An arginine on an exposed strand, sharing that strand with a phenylalanine and a valine, gives this site its character: positive charge beside greasy surface. The target is the epsilon subunit of ATP synthase F1 from an unclassified Veillonella, part of the rotary enzyme that makes ATP. The binder is a nanobody, a single antibody domain that makes contact mainly through three loops, CDR1, CDR2 and CDR3. Every complex described here was modelled by computer, and every statement about binding is a prediction from those models, not a laboratory measurement.

Target sequence: MSEGKTMHLDVITPDKKAFSGEVKFVVVRTELGELGILPRHADLVAALEIAPLRIDLPDGTRQFMANFGGFMEIKNNVITIVTPNCELPDESTKTVPNALKHVRKNV

Starting nanobody sequence: QVQLVESGGGLVQSGDSLRLSCTASGRSISDFFLGWYRQAPGKRRELVADIGSAGITAYADSVKGRFTISRDNTKDTVYLQMNSLKPEDTAVYYCNAFDMDTAEEYWGKGTQVTVSS

This is the structural model for those sequences.
Amino acid sequence: MSEGKTMHLDVITPDKKAFSGEVKFVVVRTELGELGILPRHADLVAALEIAPLRIDLPDGTRQFMANFGGFMEIKNNVITIVTPNCELPDESTKTVPNALKHVRKNV
Amino acid sequence: QVQLVESGGGLVQSGDSLRLSCTASGRSISDFFLGWYRQAPGKRRELVADIGSAGITAYADSVKGRFTISRDNTKDTVYLQMNSLKPEDTAVYYCNAFDMDTAEEYWGKGTQVTVSS
Repeated sequence: MSEGKTMHLDVITPDKKAFSGEVKFVVVRTELGELGILPRHADLVAALEIAPLRIDLPDGTRQFMANFGGFMEIKNNVITIVTPNCELPDESTKTVPNALKHVRKNV
Repeated sequence: QVQLVESGGGLVQSGDSLRLSCTASGRSISDFFLGWYRQAPGKRRELVADIGSAGITAYADSVKGRFTISRDNTKDTVYLQMNSLKPEDTAVYYCNAFDMDTAEEYWGKGTQVTVSS
């Protein structure tokens, strides 16, 4: 169990809440660049780019999701991401997230 | 392949300043999300500060106002300026580089910082 602070993360797609839970660190790519979010981050709204979303859990494990845009709101220690699509990485390998693969298939 | 090498650690007194450096080889750091972590004896490794490719920074509450992270992409180096050091800042400090496009992560071997009262 983490002894540090946590924050709440919701990742919402049109079909479902793709993630909901306590986290200790989130890395996103916003329109202004990459942002590392720690608990009690100042309030903010940002547009998100297509890139991996990194989630560090209180137990020390990391999760990645391929995020396909959308928006993020940070308010009162709650991160809400509303995105048109989010995909889990291949669990059998520590490979490039599916979002990157989808972006590259136009080549 | 990316190698990260930290330097600048040492033994100092409470109230002193230190600047840590972390130099990357193999690839330019311009594409990386960079961070400093620390691990004190008997504790889990914790994030101290991070800095994105566009220069957006974040800090753990315990160091905010005392520590400053910066990057110099022309030297492939990330820095941690640590002011007003306290005994509780004693730890091994690790450099971390994270590629936001590939999810690849690289760690340095660490540098010891010891702050005596």

Residues are numbered sequentially along each chain as shown. The arginine is the target's Arg29, and its strand neighbours are Phe25 and Val27. Close by are the target's Glu34, a loop containing Leu32 and Leu38, and a second patch where Arg54 and Arg62 lie near Phe64. In the starting model, the nanobody's Phe33 and Met100 covered the strand, while its Asp101 and Glu105 faced the arginines. This starting design was the first reference, the design against which each variant was compared.

The first variant carried Asp101→Leu in CDR3. The reference's Asp101 formed a salt bridge with the target's Arg29. The swap was expected to hurt binding, and the reference stayed as it was. The model gave no trustworthy placement for Leu101, so its contacts cannot be read. A likely reason is the lost negative charge, since leucine cannot pair with an arginine.

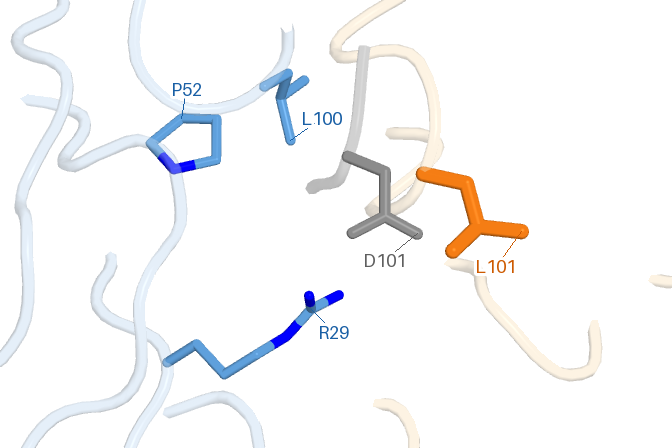
Asp101→Leu laid onto the reference's pose, with the old side chain in gray, the new one in orange, and the target's Arg29, Pro52 and Leu100 in blue. Here and below, any dashes link polar atoms that lie close in one sampled model; the text goes by what most predictions agree on, which may be fewer bonds.

Next came Tyr59→Ile, in CDR2. Tyr59 sat at the margin, making only slight contact with the target's Leu38. Predicted binding was essentially unchanged, and the reference was kept. Ile59 made the same slight contact, although Ala103, elsewhere on the nanobody, no longer packed against the target's Phe64. A side chain that contributes little can probably be exchanged at little cost.

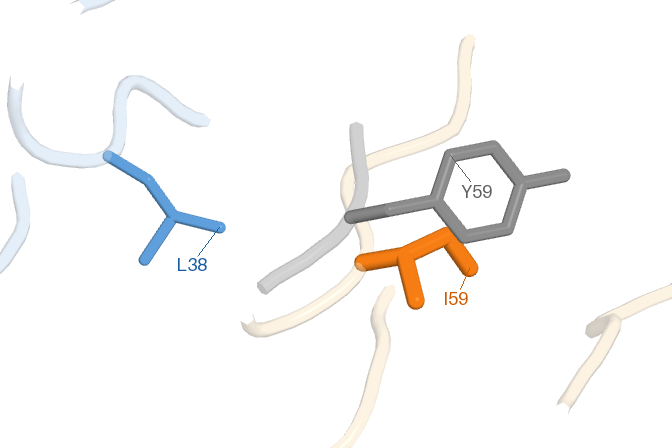
Tyr59→Ile beside the target's Leu38.

Met100→Tyr tested the middle of CDR3, where Met100 lay against the target's Val27, Arg29 and Glu34. Predicted binding was weaker, so the reference did not change. Tyr100 could not be placed reliably. The slim, flexible methionine may simply have suited this spot better than a bulky, rigid ring.

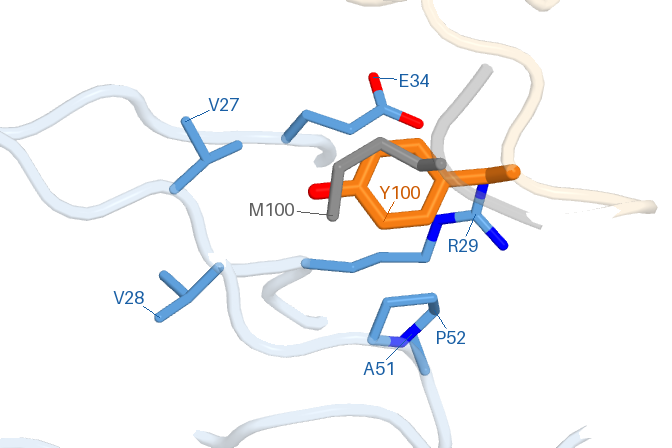
Met100→Tyr near the target's Val27, Arg29, Glu34 and Pro52.

Asp50→Tyr exchanged a small, charged CDR2 residue for a large aromatic one. Asp50 had packed against the target's Phe25. One might hope for two rings in contact, but the swap was expected to hurt, and Asp50 was retained. With no dependable position for Tyr50, the contacts do not explain the result; the added bulk is one possible cause.

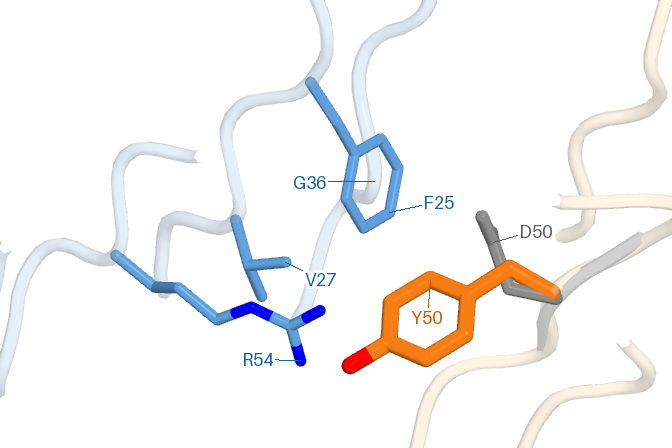
Asp50→Tyr laid onto the reference's pose, with the target's Phe25, Val27, Gly36 and Arg54.

Two swaps then came together: Gly52→Leu in CDR2 and Phe98→Leu in CDR3. Gly52 only brushed the target's Glu34, whereas Phe98 packed on the target's Arg54 and Phe64. The pair gave weaker predicted binding and was set aside. Neither leucine had a reliable modelled position, and this variant alone cannot say which swap did the damage, or whether both did.

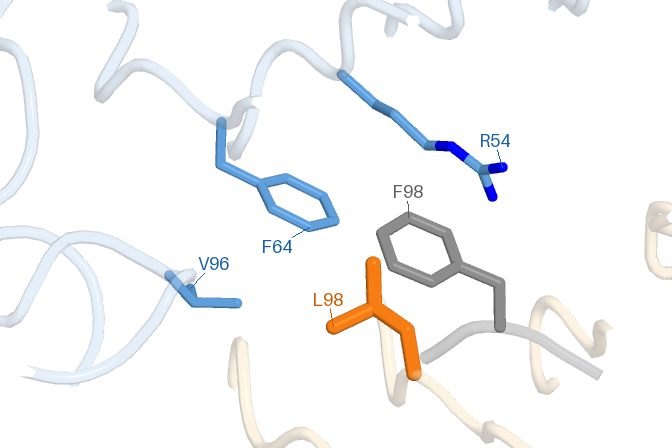
Phe98→Leu, one of the paired swaps, near the target's Arg54, Phe64 and Val96.

Gly52→Arg returned to the glycine alone, placing a long, positive side chain where Gly52 had lightly touched the target's Glu34. Opposite charges might have been expected to attract. Instead, the variant was predicted to bind less well than the reference, which was not replaced. Arg52 had no settled placement, and there may have been too little room for so large a group.

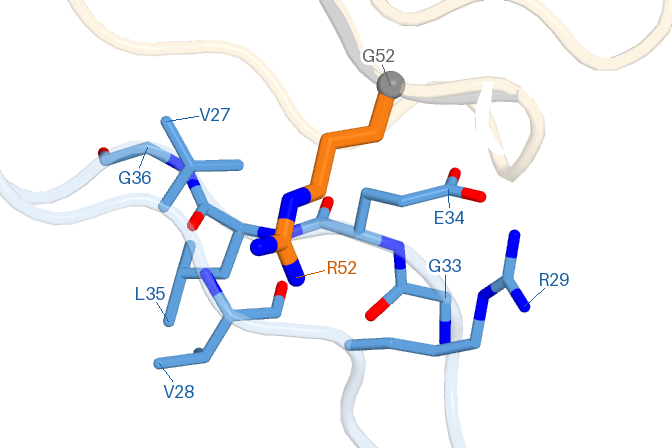
Gly52→Arg laid onto the reference's pose, with the target's Arg29, Gly33, Glu34 and Leu35 among the residues drawn.

Gly52→Ser asked for far less space at the same point of slight contact with Glu34. This swap, too, was expected to hurt, and the reference kept its glycine. Ser52 also lacked a confident position. Since even a small side chain fared poorly, the chain here may need the compactness or flexibility that only glycine offers.

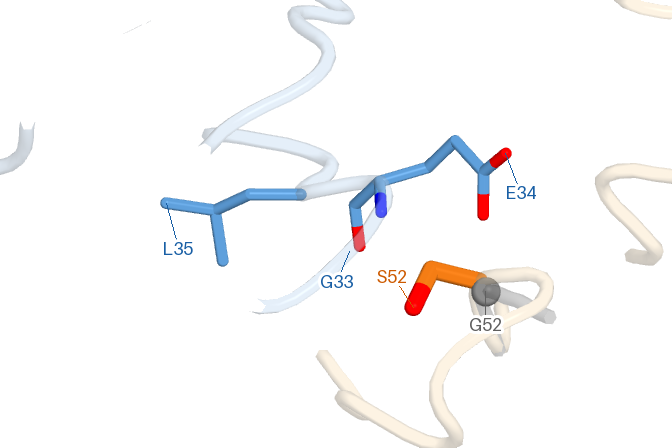
Gly52→Ser laid onto the reference's pose, with the target's Gly33, Glu34 and Leu35.

At the far end of CDR3, Glu105→Asp shortened an acidic side chain while preserving its charge. Glu105 had formed salt bridges with the target's Arg54 and Arg62. The swap left predicted binding about level, and the reference was retained. Asp105 kept the salt bridge with Arg62 but not the one with Arg54. The preserved negative charge probably accounts for the small effect.

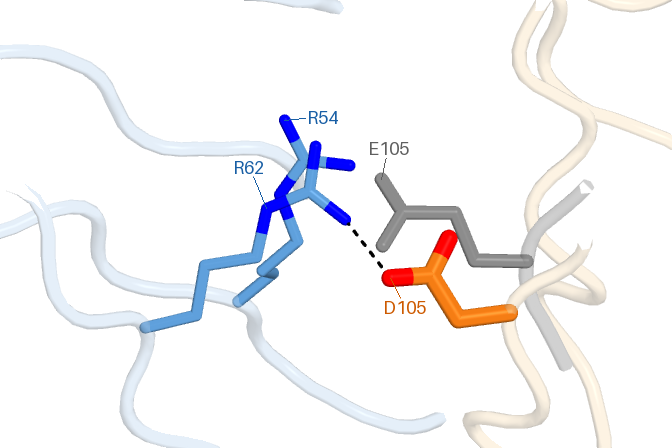
Glu105→Asp facing the target's Arg54 and Arg62.

Glu105→Tyr removed that charge altogether, putting an aromatic ring where Glu105 had paired with the same two arginines. Predicted binding was weaker, and the glutamate stayed. Tyr105 had no clear modelled placement. Set beside the aspartate variant, the result suggests that negative charge matters more here than exact side-chain length.

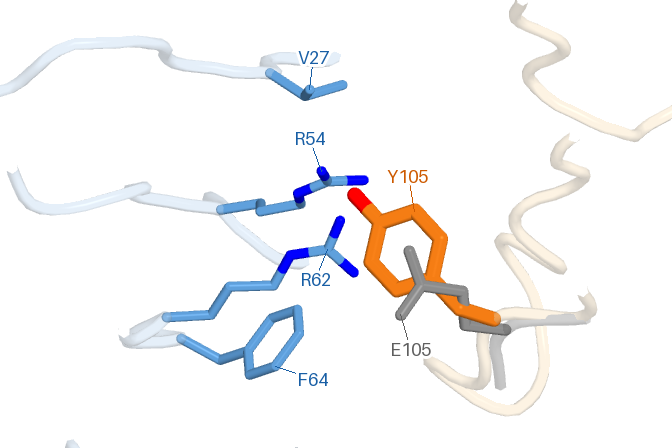
Glu105→Tyr laid onto the reference's pose, with the target's Val27, Arg54, Arg62 and Phe64.

Attention then moved to CDR1 with Phe33→Glu. Phe33 had covered the target's Phe25, Val27, Glu34 and Gly36. The variant was expected to bind less well, so it was not carried forward. No reliable contacts could be assigned to Glu33. A negative charge is a poor match for Phe25 and Val27, and would probably be repelled by the target's own Glu34.

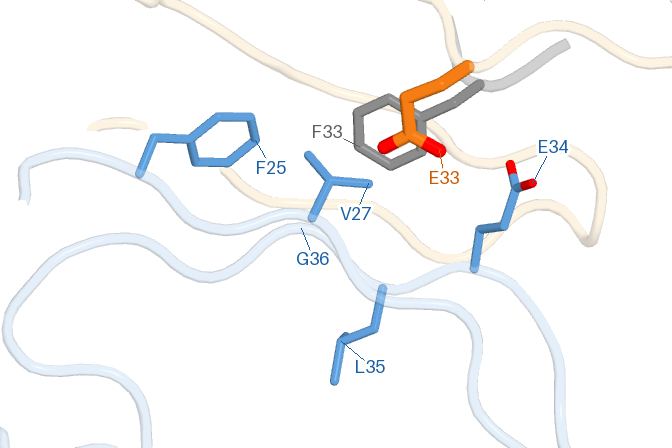
Phe33→Glu near the target's Phe25, Val27, Glu34 and Gly36.

The following variant combined Phe33→Tyr in CDR1 with Thr102→Ile in CDR3. Phe33 had the broad contacts just described, while Thr102 barely met the target's Thr95 and Val96. Together, the swaps were expected to help, and this variant became the new reference. Tyr33 packed on Val27 and Glu34, and Ile102 had no lasting contact with the target. The contacts do not explain the gain, and the credit cannot be divided between the two swaps.

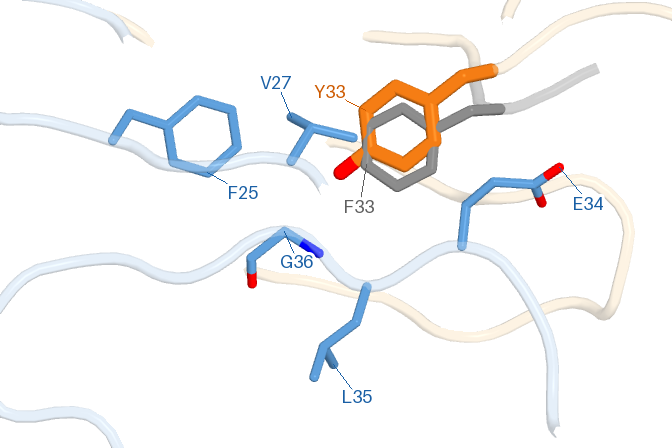
Phe33→Tyr, one of the paired swaps, near the target's Phe25, Val27, Glu34 and Gly36.

Tyr33→Leu then changed the same CDR1 position, where Tyr33 had been packing on Val27 and Glu34. Predicted binding was stronger, and the leucine entered the reference. Leu33 packed on the target's Phe25 and Val27. Elsewhere, Asp50 gained contact with Gly36, Ile56 with Leu35, and Asp61 with Arg40, while Tyr37 lost hydrogen bonds to Arg54 and Arg62 and Met100 lost its packing on Arg29. A fully nonpolar side chain plausibly suited the greasy strand better than tyrosine, with its polar hydroxyl.

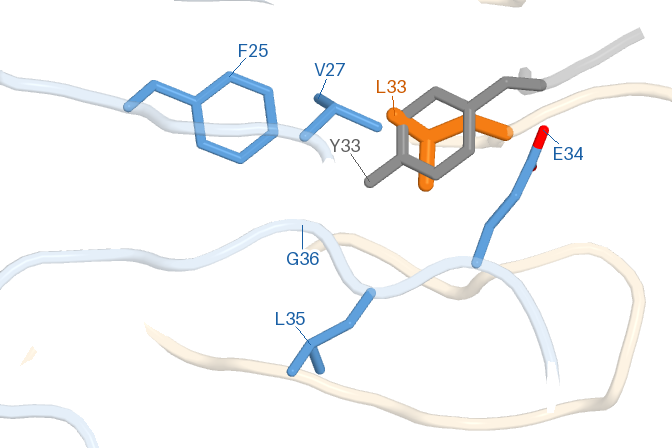
Tyr33→Leu near the target's Phe25, Val27, Glu34 and Leu35.

Met100→Arg revisited the centre of CDR3. In the current reference, Met100 packed on the target's Val27 and Pro52. The swap was expected to hurt badly, and the methionine remained. Arg100 had no dependable placement. Putting a positive charge on a largely nonpolar spot, with the target's Arg29 and Arg54 nearby, is a likely cause.

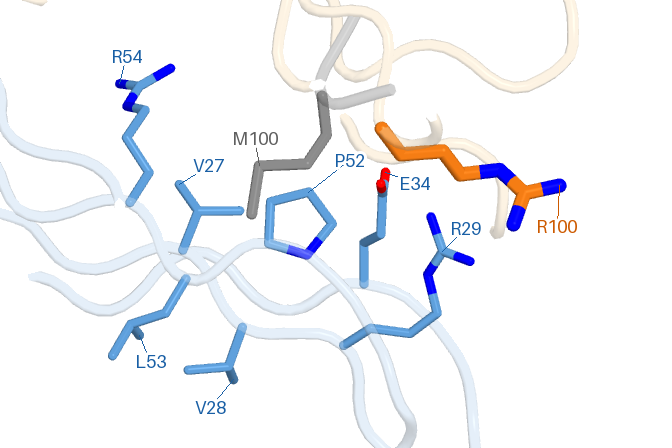
Met100→Arg near the target's Val27, Arg29, Pro52 and Arg54.

Ile56→Leu made a subtle change in CDR2, between two nonpolar side chains of the same size but different branching. Ile56 had packed on the target's Leu32 and Leu35. With leucine, predicted binding was stronger, and the variant became the reference. Leu56 packed on Gly33 and Leu35, while Ala103 lost its contact with Phe64. Leucine's shape may have fitted better, though the contact changes alone do not show why.

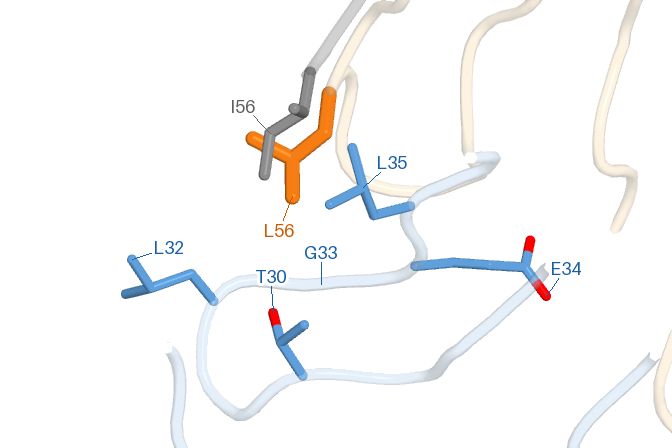
Ile56→Leu near the target's Leu32, Gly33, Glu34 and Leu35.

Ala54→Glu put a longer, negative side chain in CDR2, where Ala54 had only grazed the target's Leu32 and Gly33. It was expected to help, and was carried forward. Glu54 formed a salt bridge with Arg29, packed on Gly33, and its side chain hydrogen-bonded to the backbone of the target's Glu34. Asp101 gave up its own salt bridge with Arg29, while Leu33 gained packing on Glu34, the backbone of Ser53 gained a hydrogen bond to Glu34, and Ala103 regained Phe64. The new charge pairing offers a plausible reason for the gain.

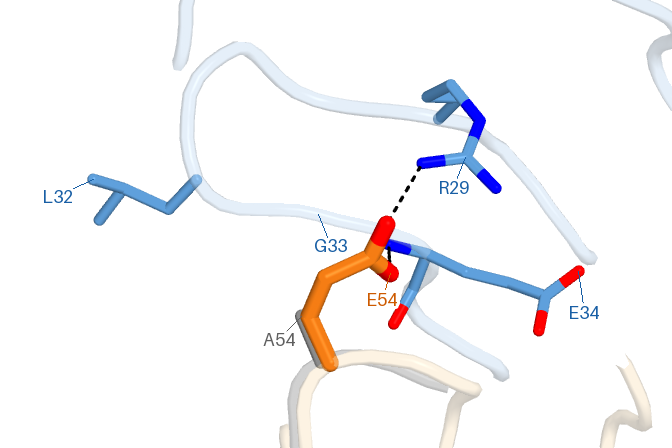
Ala54→Glu near the target's Arg29, Leu32, Gly33 and Glu34.

Tyr59→Thr went back to the edge of CDR2, where Tyr59 still made only faint contact with the target's Leu38. There was no meaningful change in predicted binding, and the reference was left alone. Thr59 touched Leu38 just as lightly. As with isoleucine earlier, the position seemed tolerant, probably because it contributes so little contact.

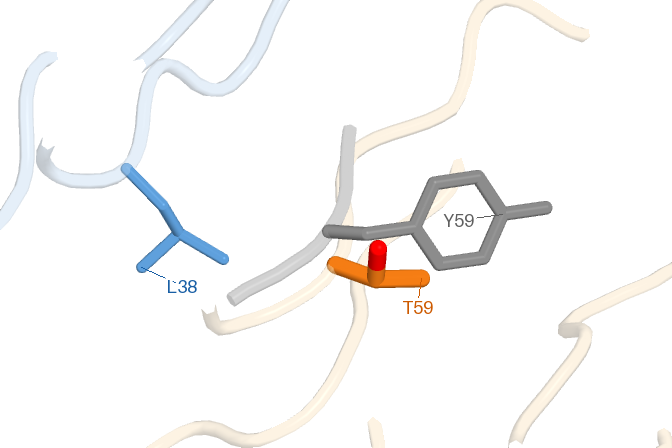
Tyr59→Thr beside the target's Leu38.

Leu56→Ile reversed the earlier CDR2 swap, now with Glu54 present. Leu56 packed on the target's Leu32, Gly33 and Leu35. Predicted binding was much weaker, and Leu56 was kept. Ile56 still touched Gly33 and Leu35 but not Leu32. Around it, Glu54 lost its salt bridge with Arg29, Asp101 took up that pairing, and Leu33 no longer packed on Glu34. The different branching may have disturbed the neighbouring contacts as well as its own.

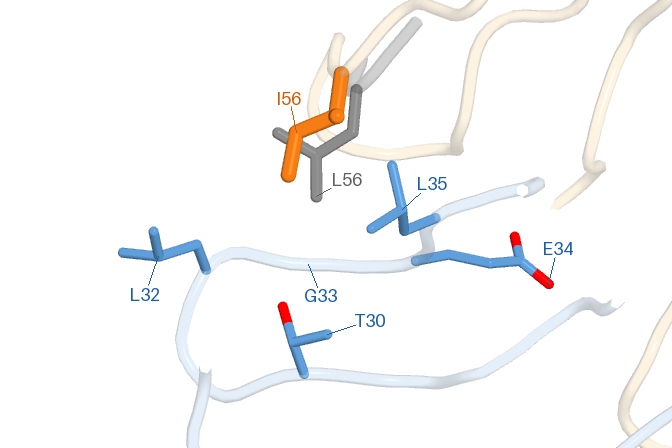
Leu56→Ile near the target's Leu32, Gly33, Glu34 and Leu35.

Leu33→Asn replaced a nonpolar CDR1 side chain with a polar one. Leu33 was packing on the target's Phe25, Val27 and Glu34. The swap was expected to hurt severely, and the reference stood. Asn33 made only light contact with Val27, Glu34 and Arg54. Tyr37 gained a hydrogen bond to Arg62 and Asp61 a salt bridge with Lys5, but Asp50 lost Gly36, Asp61 lost Arg40, and Lys64 lost its hydrogen bond to the backbone of Arg40. A polar amide was probably a poor substitute for leucine against Phe25 and Val27.

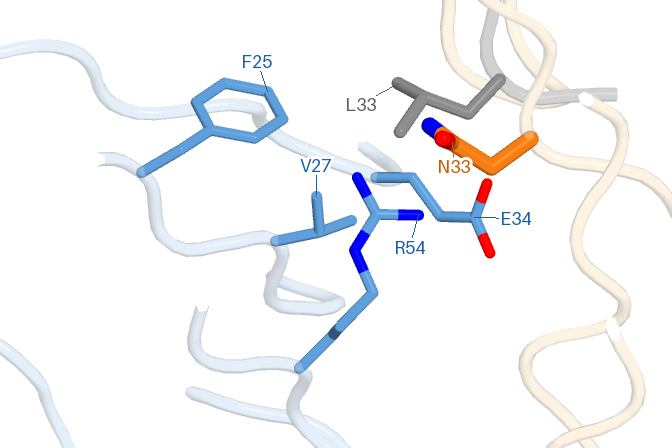
Leu33→Asn near the target's Phe25, Val27, Glu34 and Arg54.

That left the variant that introduced Glu54 as the best overall. It differed from the starting design by Phe33→Leu, Ala54→Glu, Ile56→Leu and Thr102→Ile, and its predicted binding was far stronger. In its confident modelled interface, Glu54 held Arg29, Asp101 paired with the target's Arg104, and Glu105 paired with Arg62.

Final nanobody sequence: QVQLVESGGGLVQSGDSLRLSCTASGRSISDFLLGWYRQAPGKRRELVADIGSEGLTAYADSVKGRFTISRDNTKDTVYLQMNSLKPEDTAVYYCNAFDMDIAEEYWGKGTQVTVSS

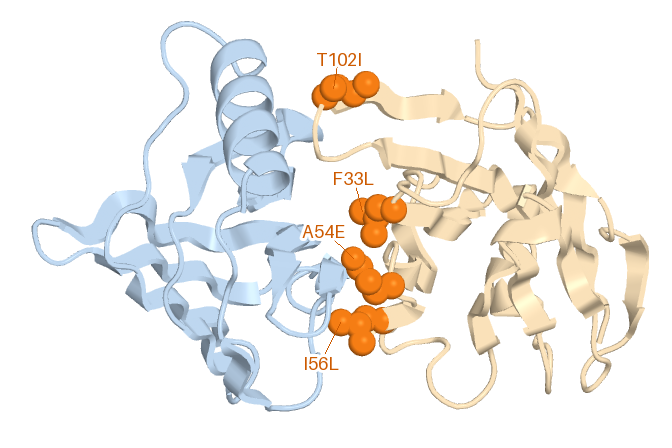
The whole final complex, with the target in pale blue, the nanobody in pale orange, and the side chains that differ from the start as orange spheres.

Taken together, the predictions favored a binder that matched each patch of this target in kind. Against Phe25 and Val27, position 33 favored a nonpolar side chain: leucine was predicted to do better than tyrosine and much better than asparagine, and glutamate did worse than the original phenylalanine. Leucine and phenylalanine were never compared directly. Position 56, facing Leu32, Gly33 and Leu35, favored leucine over isoleucine in both directions tested. Position 100 favored methionine over tyrosine, and especially over arginine.

The target's arginines called for negative charge. Glutamate at position 54 suited Arg29, and position 105 accepted either glutamate or aspartate opposite Arg62, but not tyrosine. At position 101, aspartate was favored over leucine, although its arginine partner shifted as the design changed.

Other positions called for restraint. Glycine was best left at 52, where arginine and serine each hurt the prediction, and aspartate at 50 was favored over tyrosine. Position 59 tolerated change but offered no gain. Phe98 packed well on Arg54 and Phe64, yet its replacement was tested only alongside a change at Gly52, so its importance remained unproven, as did the separate value of Ile102. What the predictions advised against was polar or charged groups over the greasy strand, positive charge near the arginines, and added bulk where the loop had only glycine.